Side-chain swaps in an antibody against a PepSY domain-containing protein

The target is a PepSY domain-containing protein from Macrococcus.

Target sequence: MKKYQIIIPVIVVTGIIAYQLRHHMTMQHPETLLQQVLTNFDHVTGSAIVYEPEKQEKFGQISHIYRGIINTQDKDYEFTVDAYTGELIDTIEI

Starting antibody Fv, numbered sequentially along each chain: VH: QVQLQESGPGLVKPSETLSLTCTVSGGSISGHRSSWVRQPPGKGLEWIGYIKSADNKKYNPSLKSRLTISVDMSKSQFSLTLSSATAADTAVYYCARKPDDPFGRDLAYWGQGTLVTVSS VL: DIVMTQSPLSLPVTPGEPASISCRSSQSLQLFSGIYYLAWYLQKPGQSPQLLIYLGSNRFSGVPDRFSGSGSGTDFTLKISRVEAEDVGVYYCMQTLESPYTFGQGTRLEIK

Predicted starting complex, target first:
Amino acid sequence: MKKYQIIIPVIVVTGIIAYQLRHHMTMQHPETLLQQVLTNFDHVTGSAIVYEPEKQEKFGQISHIYRGIINTQDKDYEFTVDAYTGELIDTIEI
Amino acid sequence: QVQLQESGPGLVKPSETLSLTCTVSGGSISGHRSSWVRQPPGKGLEWIGYIKSADNKKYNPSLKSRLTISVDMSKSQFSLTLSSATAADTAVYYCARKPDDPFGRDLAYWGQGTLVTVSS
Amino acid sequence: DIVMTQSPLSLPVTPGEPASISCRSSQSLQLFSGIYYLAWYLQKPGQSPQLLIYLGSNRFSGVPDRFSGSGSGTDFTLKISRVEAEDVGVYYCMQTLESPYTFGQGTRLEIK
């Protein structure tokens, strides 16, 4: 079984009403965060996010993150997004 | 279904340039990593390099000084040149392409391979 | 360069019996949690290599479920639960964590 989700670039509107009513004390779903990350890229040809969150330590702070990949026409990117807030933390061209 | 086919001269003289073309049919070449691999007769596999675009390519360091990989989007082709050929370059040359999986870097689709012999 | 070492190099097997091929890398092949940049290929006599397993344990489309990949870090195993005559050939592992991508030396599987 794959440990990540692949989203082919299609305009999909998902209902997240129940999700948005949830308290910030729970991790957001990786599928939702991937869709939010996609809005930062043009000409996406493929994307995926790892379901398993990771711990990241920076400046003495521990945060929980999801990592994934964005493929575009010419370039590919690795991204890091905060699992609780959904903030796009980092984007690295690969 | 995507298909890849190698073409080029089967015999190359020492010191001359080995030149091969891979033609892709049944799918787009644009936006994909297109790769070359070789296999000396009776030996194992050696990765040569890949190209996705002019600004997105990687070459095996052992070959880099003699190697050029290029892509022609309008012909759905990518090519390999290896200058200053020697007998050590005698091999079956394969073109290949990675799977659509964004994490994947492996070679899912392969051409039939073409033997290039470097001999006088 | 990451060195890939396979064992055994020659593997005679009775049809219907299991087979196991080991691949060890000189450094960890993990980049993402649970994802290992290790693939397995089969090259049947006279044919191009064909992908069996990618990213450590994912079975490629059309590959029979008797093939499975496992392992982590530097130690990886390809298992064939019941060897069939069509499984004859040379098996290669390959790392794609960093350039240059490198193959193991191959394991020749033969029916005895």

All structures and binding effects here are computed predictions, not experimental measurements.

1. What follows from swapping heavy-chain glycine 31 to lysine, light-chain phenylalanine 32 to tryptophan and light-chain asparagine 58 to phenylalanine? Prediction: affinity is lower than for the starting design, which remains the parent, the best design so far. In CDR-L1, Trp32 keeps phenylalanine's contacts with the target's Val50, Arg67, Ile69 and Glu78 and adds Gly68. Lys31 and Phe58 reach target Thr45 and Tyr4, respectively. However, heavy-chain Ser30 loses its hydrogen bond to target Gln73, and the added bulk may fit less well.

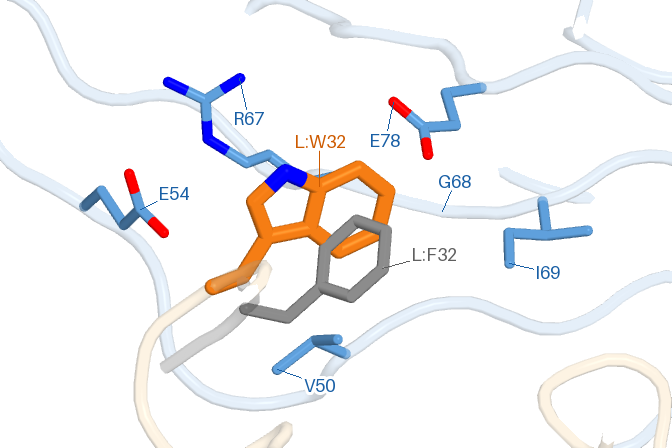
Light-chain phenylalanine 32 to tryptophan, with the old side chain gray, the new one orange, and target residues including Val50, Arg67 and Ile69 blue. The close-ups each come from a single predicted structure, whose polar contacts are dashed; the discussion ignores those that don't recur across predictions.

2. How do light-chain isoleucine 35 to aspartate and tyrosine 37 to methionine fare? Prediction: the mutant binds far worse. These CDR-L1 positions only graze the target's Val50 and Ile69 in the parent, yet the mutant cannot be placed reliably. A charge beside hydrophobic Val50 may be costly.

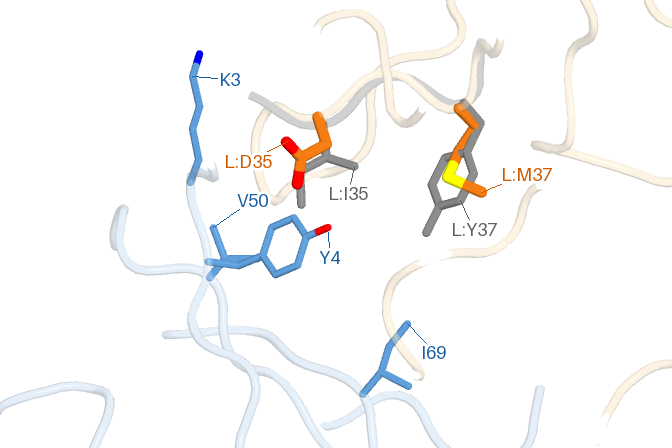
Light-chain isoleucine 35 to aspartate and tyrosine 37 to methionine, overlaid on the parent's pose near target Val50 and Ile69.

3. What about light-chain phenylalanine 32 to asparagine, serine 33 to arginine and asparagine 58 to leucine? Prediction: the swaps impair binding. Asn32 hydrogen-bonds to target Glu54 and Arg33 forms a salt bridge with target Glu52, while position 58 still makes no lasting contact. These polar gains apparently cannot replace the ring's packing around target Val50 and Ile69.

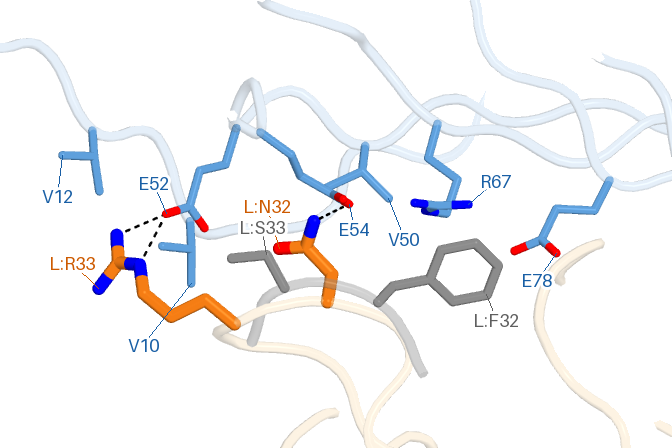
Light-chain phenylalanine 32 to asparagine and serine 33 to arginine, with target Val50, Glu52 and Glu54.

4. Where do heavy-chain serine 30 to phenylalanine and light-chain leucine 31 to glutamine rank? Prediction: about level with the parent, which stays. In CDR-H1, Phe30 trades a hydrogen bond to target Gln73 for packing against it. Gln31 keeps the backbone hydrogen bond to target Arg67 and bonds to Glu78 too. Gains and losses may cancel.

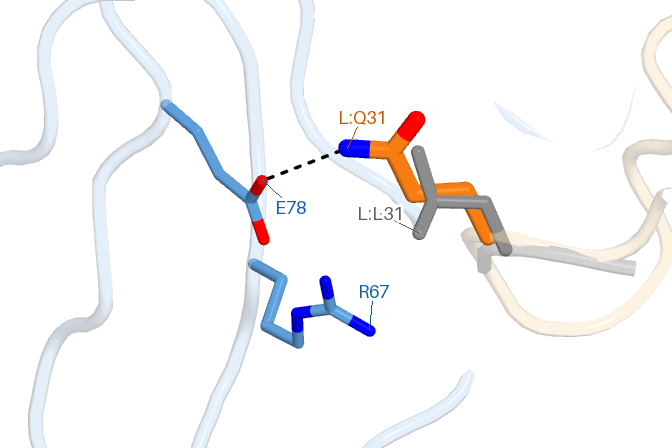
Light-chain leucine 31 to glutamine, with target Arg67 and Glu78.

5. What do heavy-chain serine 30 to glutamine, serine 53 to asparagine and proline 102 to tyrosine do? Prediction: they are severely damaging. No dependable pose emerges. In the parent, Ser30 bonds to target Gln73, Ser53 skims Asp74, and Pro102 of CDR-H3 lies against the target strand at Gly46, Ser47 and Ala48. These small residues plausibly suit a compact ring better than tyrosine.

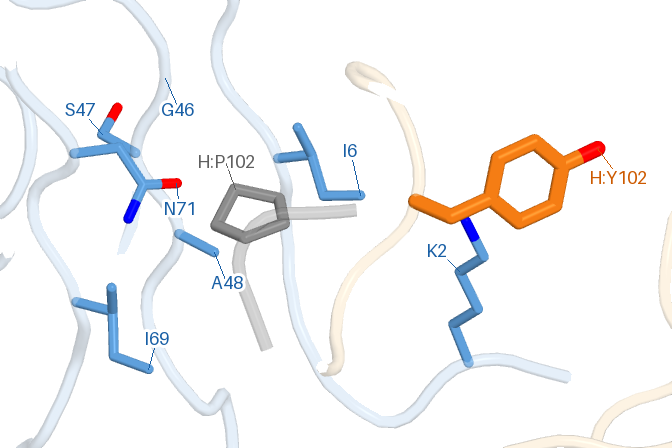
Heavy-chain proline 102 to tyrosine, overlaid on the parent's pose near target Gly46, Ser47 and Ala48.

6. How do heavy-chain arginine 105 to asparagine and light-chain leucine 31 to arginine compare? Prediction: affinity is higher, and this mutant becomes the parent. Arg31 retains the backbone bond to target Arg67 and adds a salt bridge with Glu78, which may outweigh approaching Arg67's positive charge. Neither residue at heavy-chain 105 contacts the target steadily, but an indirect contribution is possible.

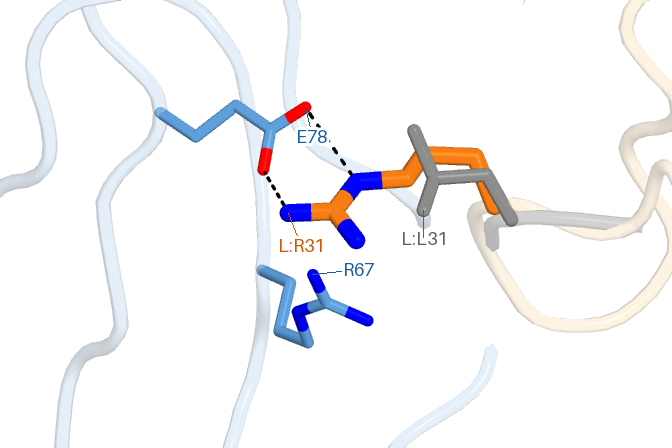
Light-chain leucine 31 to arginine, with target Arg67 and Glu78.

7. What happens with heavy-chain proline 102 to leucine, heavy-chain phenylalanine 103 to tyrosine and light-chain isoleucine 35 to serine? Prediction: the mutant ranks much lower. Its pose is unresolved. The parent's residues all touch the target surface around Ala48, Val50 and Ile69, so adding hydroxyls and removing proline's rigidity may spoil a largely hydrophobic fit.

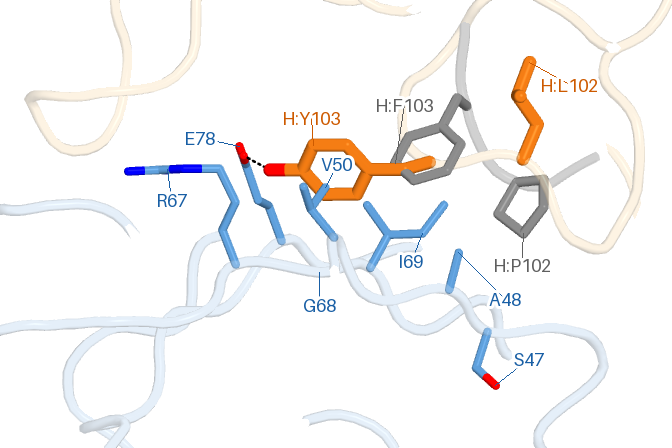
Heavy-chain phenylalanine 103 to tyrosine and proline 102 to leucine, with target Ala48, Val50 and Ile69.

8. How does the parent take light-chain phenylalanine 32 to tryptophan with tyrosine 37 to glutamine? Prediction: it binds worse. Trp32 again adds target Gly68 to the existing packing, while Gln37 gives up a faint touch on Ile69. The contacts do not explain the decline, though both tryptophan mutants suggest that a larger ring offers no advantage.

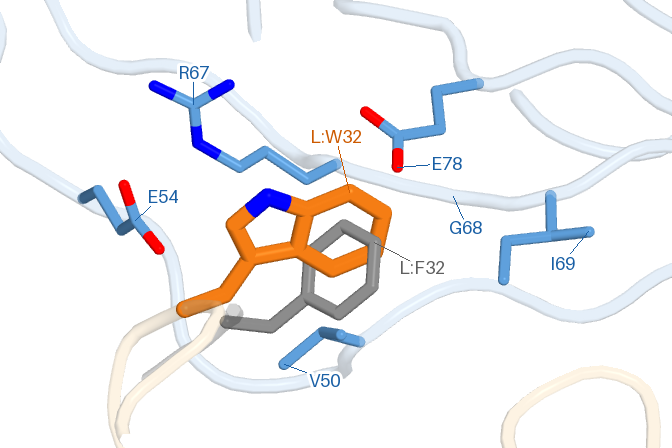
Light-chain phenylalanine 32 to tryptophan, with target Val50, Gly68 and Ile69.

9. What comes of heavy-chain proline 99 to isoleucine, heavy-chain phenylalanine 103 to methionine and light-chain tyrosine 37 to leucine? Prediction: the swaps improve binding, and all pass into the new parent. Met103 keeps the target's Ala48, Val50 and Ile69 and adds Ile49, perhaps because a flexible hydrophobic chain follows this surface well. Heavy-chain Ser53 gains a hydrogen bond to the backbone of target Asp74. Ile99 and Leu37 make no stable target contact, but no swap can be credited alone.

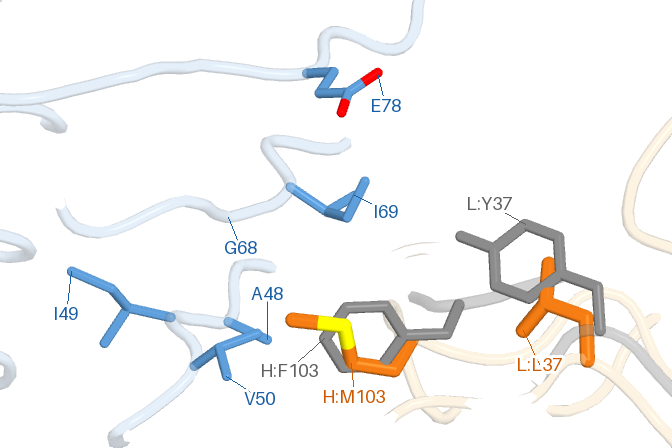
Heavy-chain phenylalanine 103 to methionine and light-chain tyrosine 37 to leucine, with target Ala48, Ile49, Val50 and Ile69.

10. What is the effect of heavy-chain glycine 31 to tyrosine and light-chain serine 33 to isoleucine? Prediction: they are tolerated, without displacing the parent. Ile33 preserves serine's packing on target Glu52 and Glu54, and its bond to Glu54, which uses the backbone and needs no hydroxyl. Tyr31 presses more closely against target Gln73, possibly offsetting hydrogen bonds lost by heavy-chain Ser30 and Ser53.

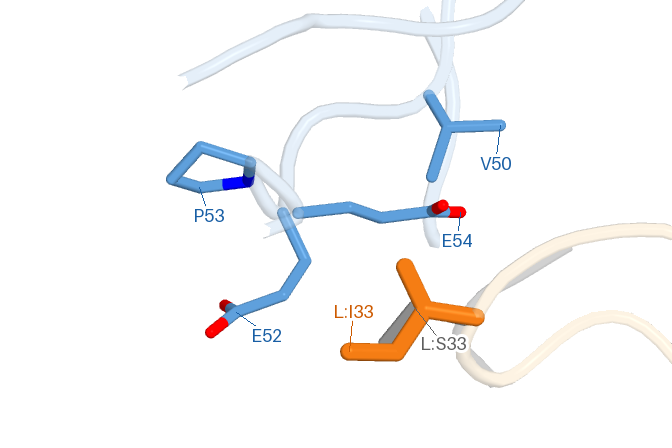
Light-chain serine 33 to isoleucine, with target Glu52 and Glu54.

11. How do heavy-chain glycine 31 to leucine, heavy-chain proline 102 to valine and light-chain arginine 31 to tyrosine fare? Prediction: affinity is much lower. The model finds no trustworthy pose. In this parent, Gly31 brushes target Gln73, and both Pro102 and Arg31 rest on target Ile69. Even compact valine may lack the backbone constraint that proline supplies, though the other swaps could be responsible.

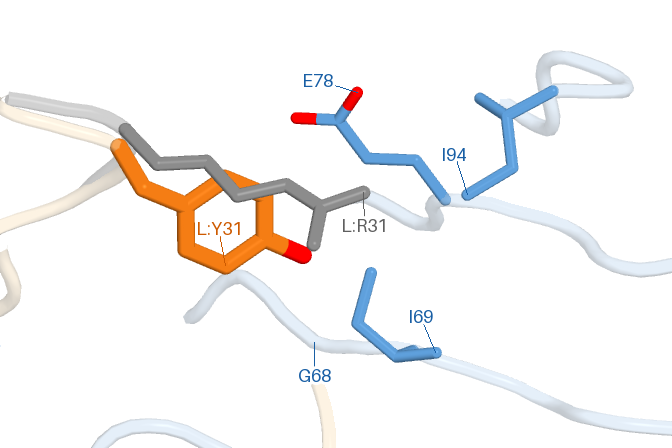
Light-chain arginine 31 to tyrosine, overlaid on the parent's pose near target Ile69 and Glu78.

12. What about heavy-chain serine 53 to tryptophan, light-chain arginine 31 to phenylalanine and light-chain phenylalanine 32 to isoleucine? Prediction: binding is greatly impaired. In CDR-H2, Trp53 still touches target Asp74 but loses the hydrogen bond. Ile32 keeps target Val50 and Arg67 while releasing Ile69 and Glu78. Phe31 covers those residues, but apparently cannot compensate.

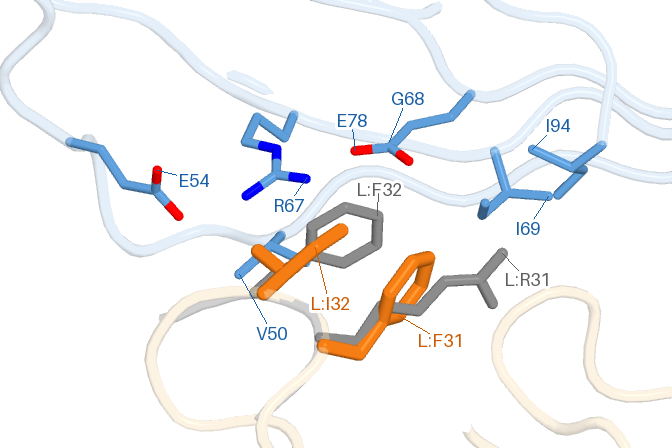
Light-chain phenylalanine 32 to isoleucine and arginine 31 to phenylalanine, with target Val50, Arg67, Ile69 and Glu78.

13. Where do heavy-chain serine 30 to lysine and aspartate 55 to glutamate rank? Prediction: affinity is essentially unchanged, and the parent stays. Lys30 packs against target Gln73 instead of hydrogen-bonding to it, and neither acid at position 55 engages the target consistently. As in mutant 4, the Gln73 bond looks replaceable.

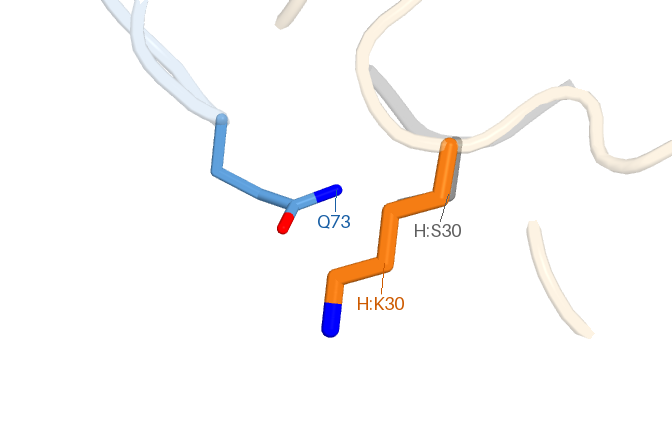
Heavy-chain serine 30 to lysine, with target Gln73.

14. What follows from heavy-chain asparagine 56 to threonine, heavy-chain proline 102 to serine and light-chain serine 33 to glycine? Prediction: the mutant binds far worse. Thr56 keeps the bond to the backbone of target Asp74 but loses that to Asp76. Ser102 abandons target Gly46 through Ala48, and Gly33 loses its hold on target Glu52 and Glu54. Shrinking these residues probably loosens several loops at once.

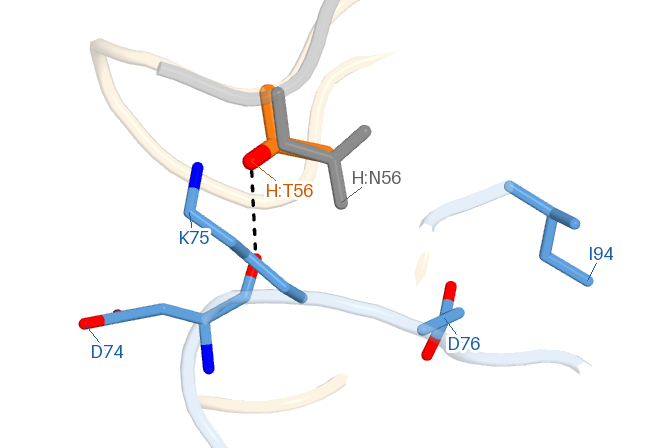
Heavy-chain asparagine 56 to threonine, with target Asp74 and Asp76.

15. How do light-chain phenylalanine 32 to isoleucine and serine 33 to glycine compare? Prediction: the mutant ranks lower. Ile32 retains target Val50, Arg67 and Ile69 and adds Gly68, but misses Glu78. Gly33 loses the packing on target Glu52 and the bond to Glu54. Smaller residues seem to leave CDR-L1 less well seated.

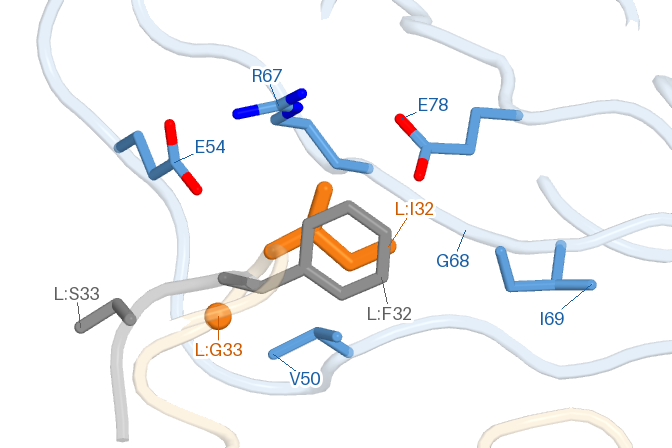
Light-chain phenylalanine 32 to isoleucine and serine 33 to glycine, with the parent overlaid on the mutant's pose near target Val50, Glu54 and Glu78.

The best design is mutant 9, predicted to bind far better than the start. It carries heavy-chain Ile99, Met103 and Asn105, and light-chain Arg31 and Leu37.

Final sequence: VH: QVQLQESGPGLVKPSETLSLTCTVSGGSISGHRSSWVRQPPGKGLEWIGYIKSADNKKYNPSLKSRLTISVDMSKSQFSLTLSSATAADTAVYYCARKIDDPMGNDLAYWGQGTLVTVSS VL: DIVMTQSPLSLPVTPGEPASISCRSSQSLQRFSGIYLLAWYLQKPGQSPQLLIYLGSNRFSGVPDRFSGSGSGTDFTLKISRVEAEDVGVYYCMQTLESPYTFGQGTRLEIK

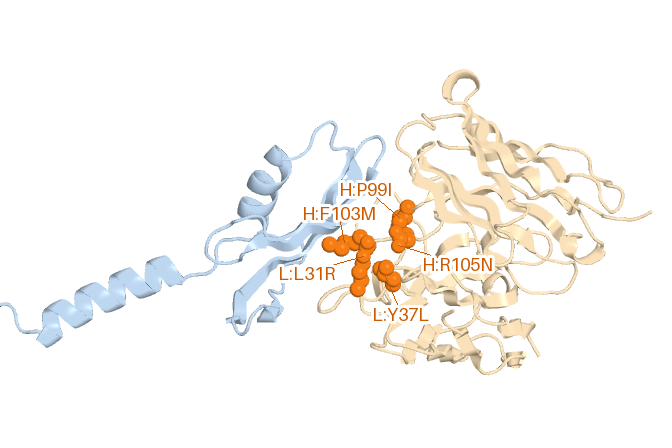
The final complex, with the target pale blue, the antibody pale orange and side chains that differ from the start as orange spheres.

The predictions favor hydrophobic cover for the target's Gly46 through Val50 and Ile69: a rigid proline at heavy-chain 102, a flexible methionine at heavy-chain 103, phenylalanine at light-chain 32 and isoleucine at light-chain 35. Around target Asp74 and Asp76, they favor positive charges and hydrogen-bond donors, supplied by heavy-chain Arg33, Lys52, Ser53 and Asn56. Arginine suits light-chain 31, although its salt bridge with target Glu78 does not persist in the final model. Serine or isoleucine serves at light-chain 33, and heavy-chain 30 accepts varied side chains.

The predictions disfavor replacing heavy-chain Pro102 or light-chain Phe32, and placing polar residues at light-chain 35, aromatics at light-chain 31 or glycine at light-chain 33. Because every mutant combines swaps, these preferences are inferred from recurring patterns.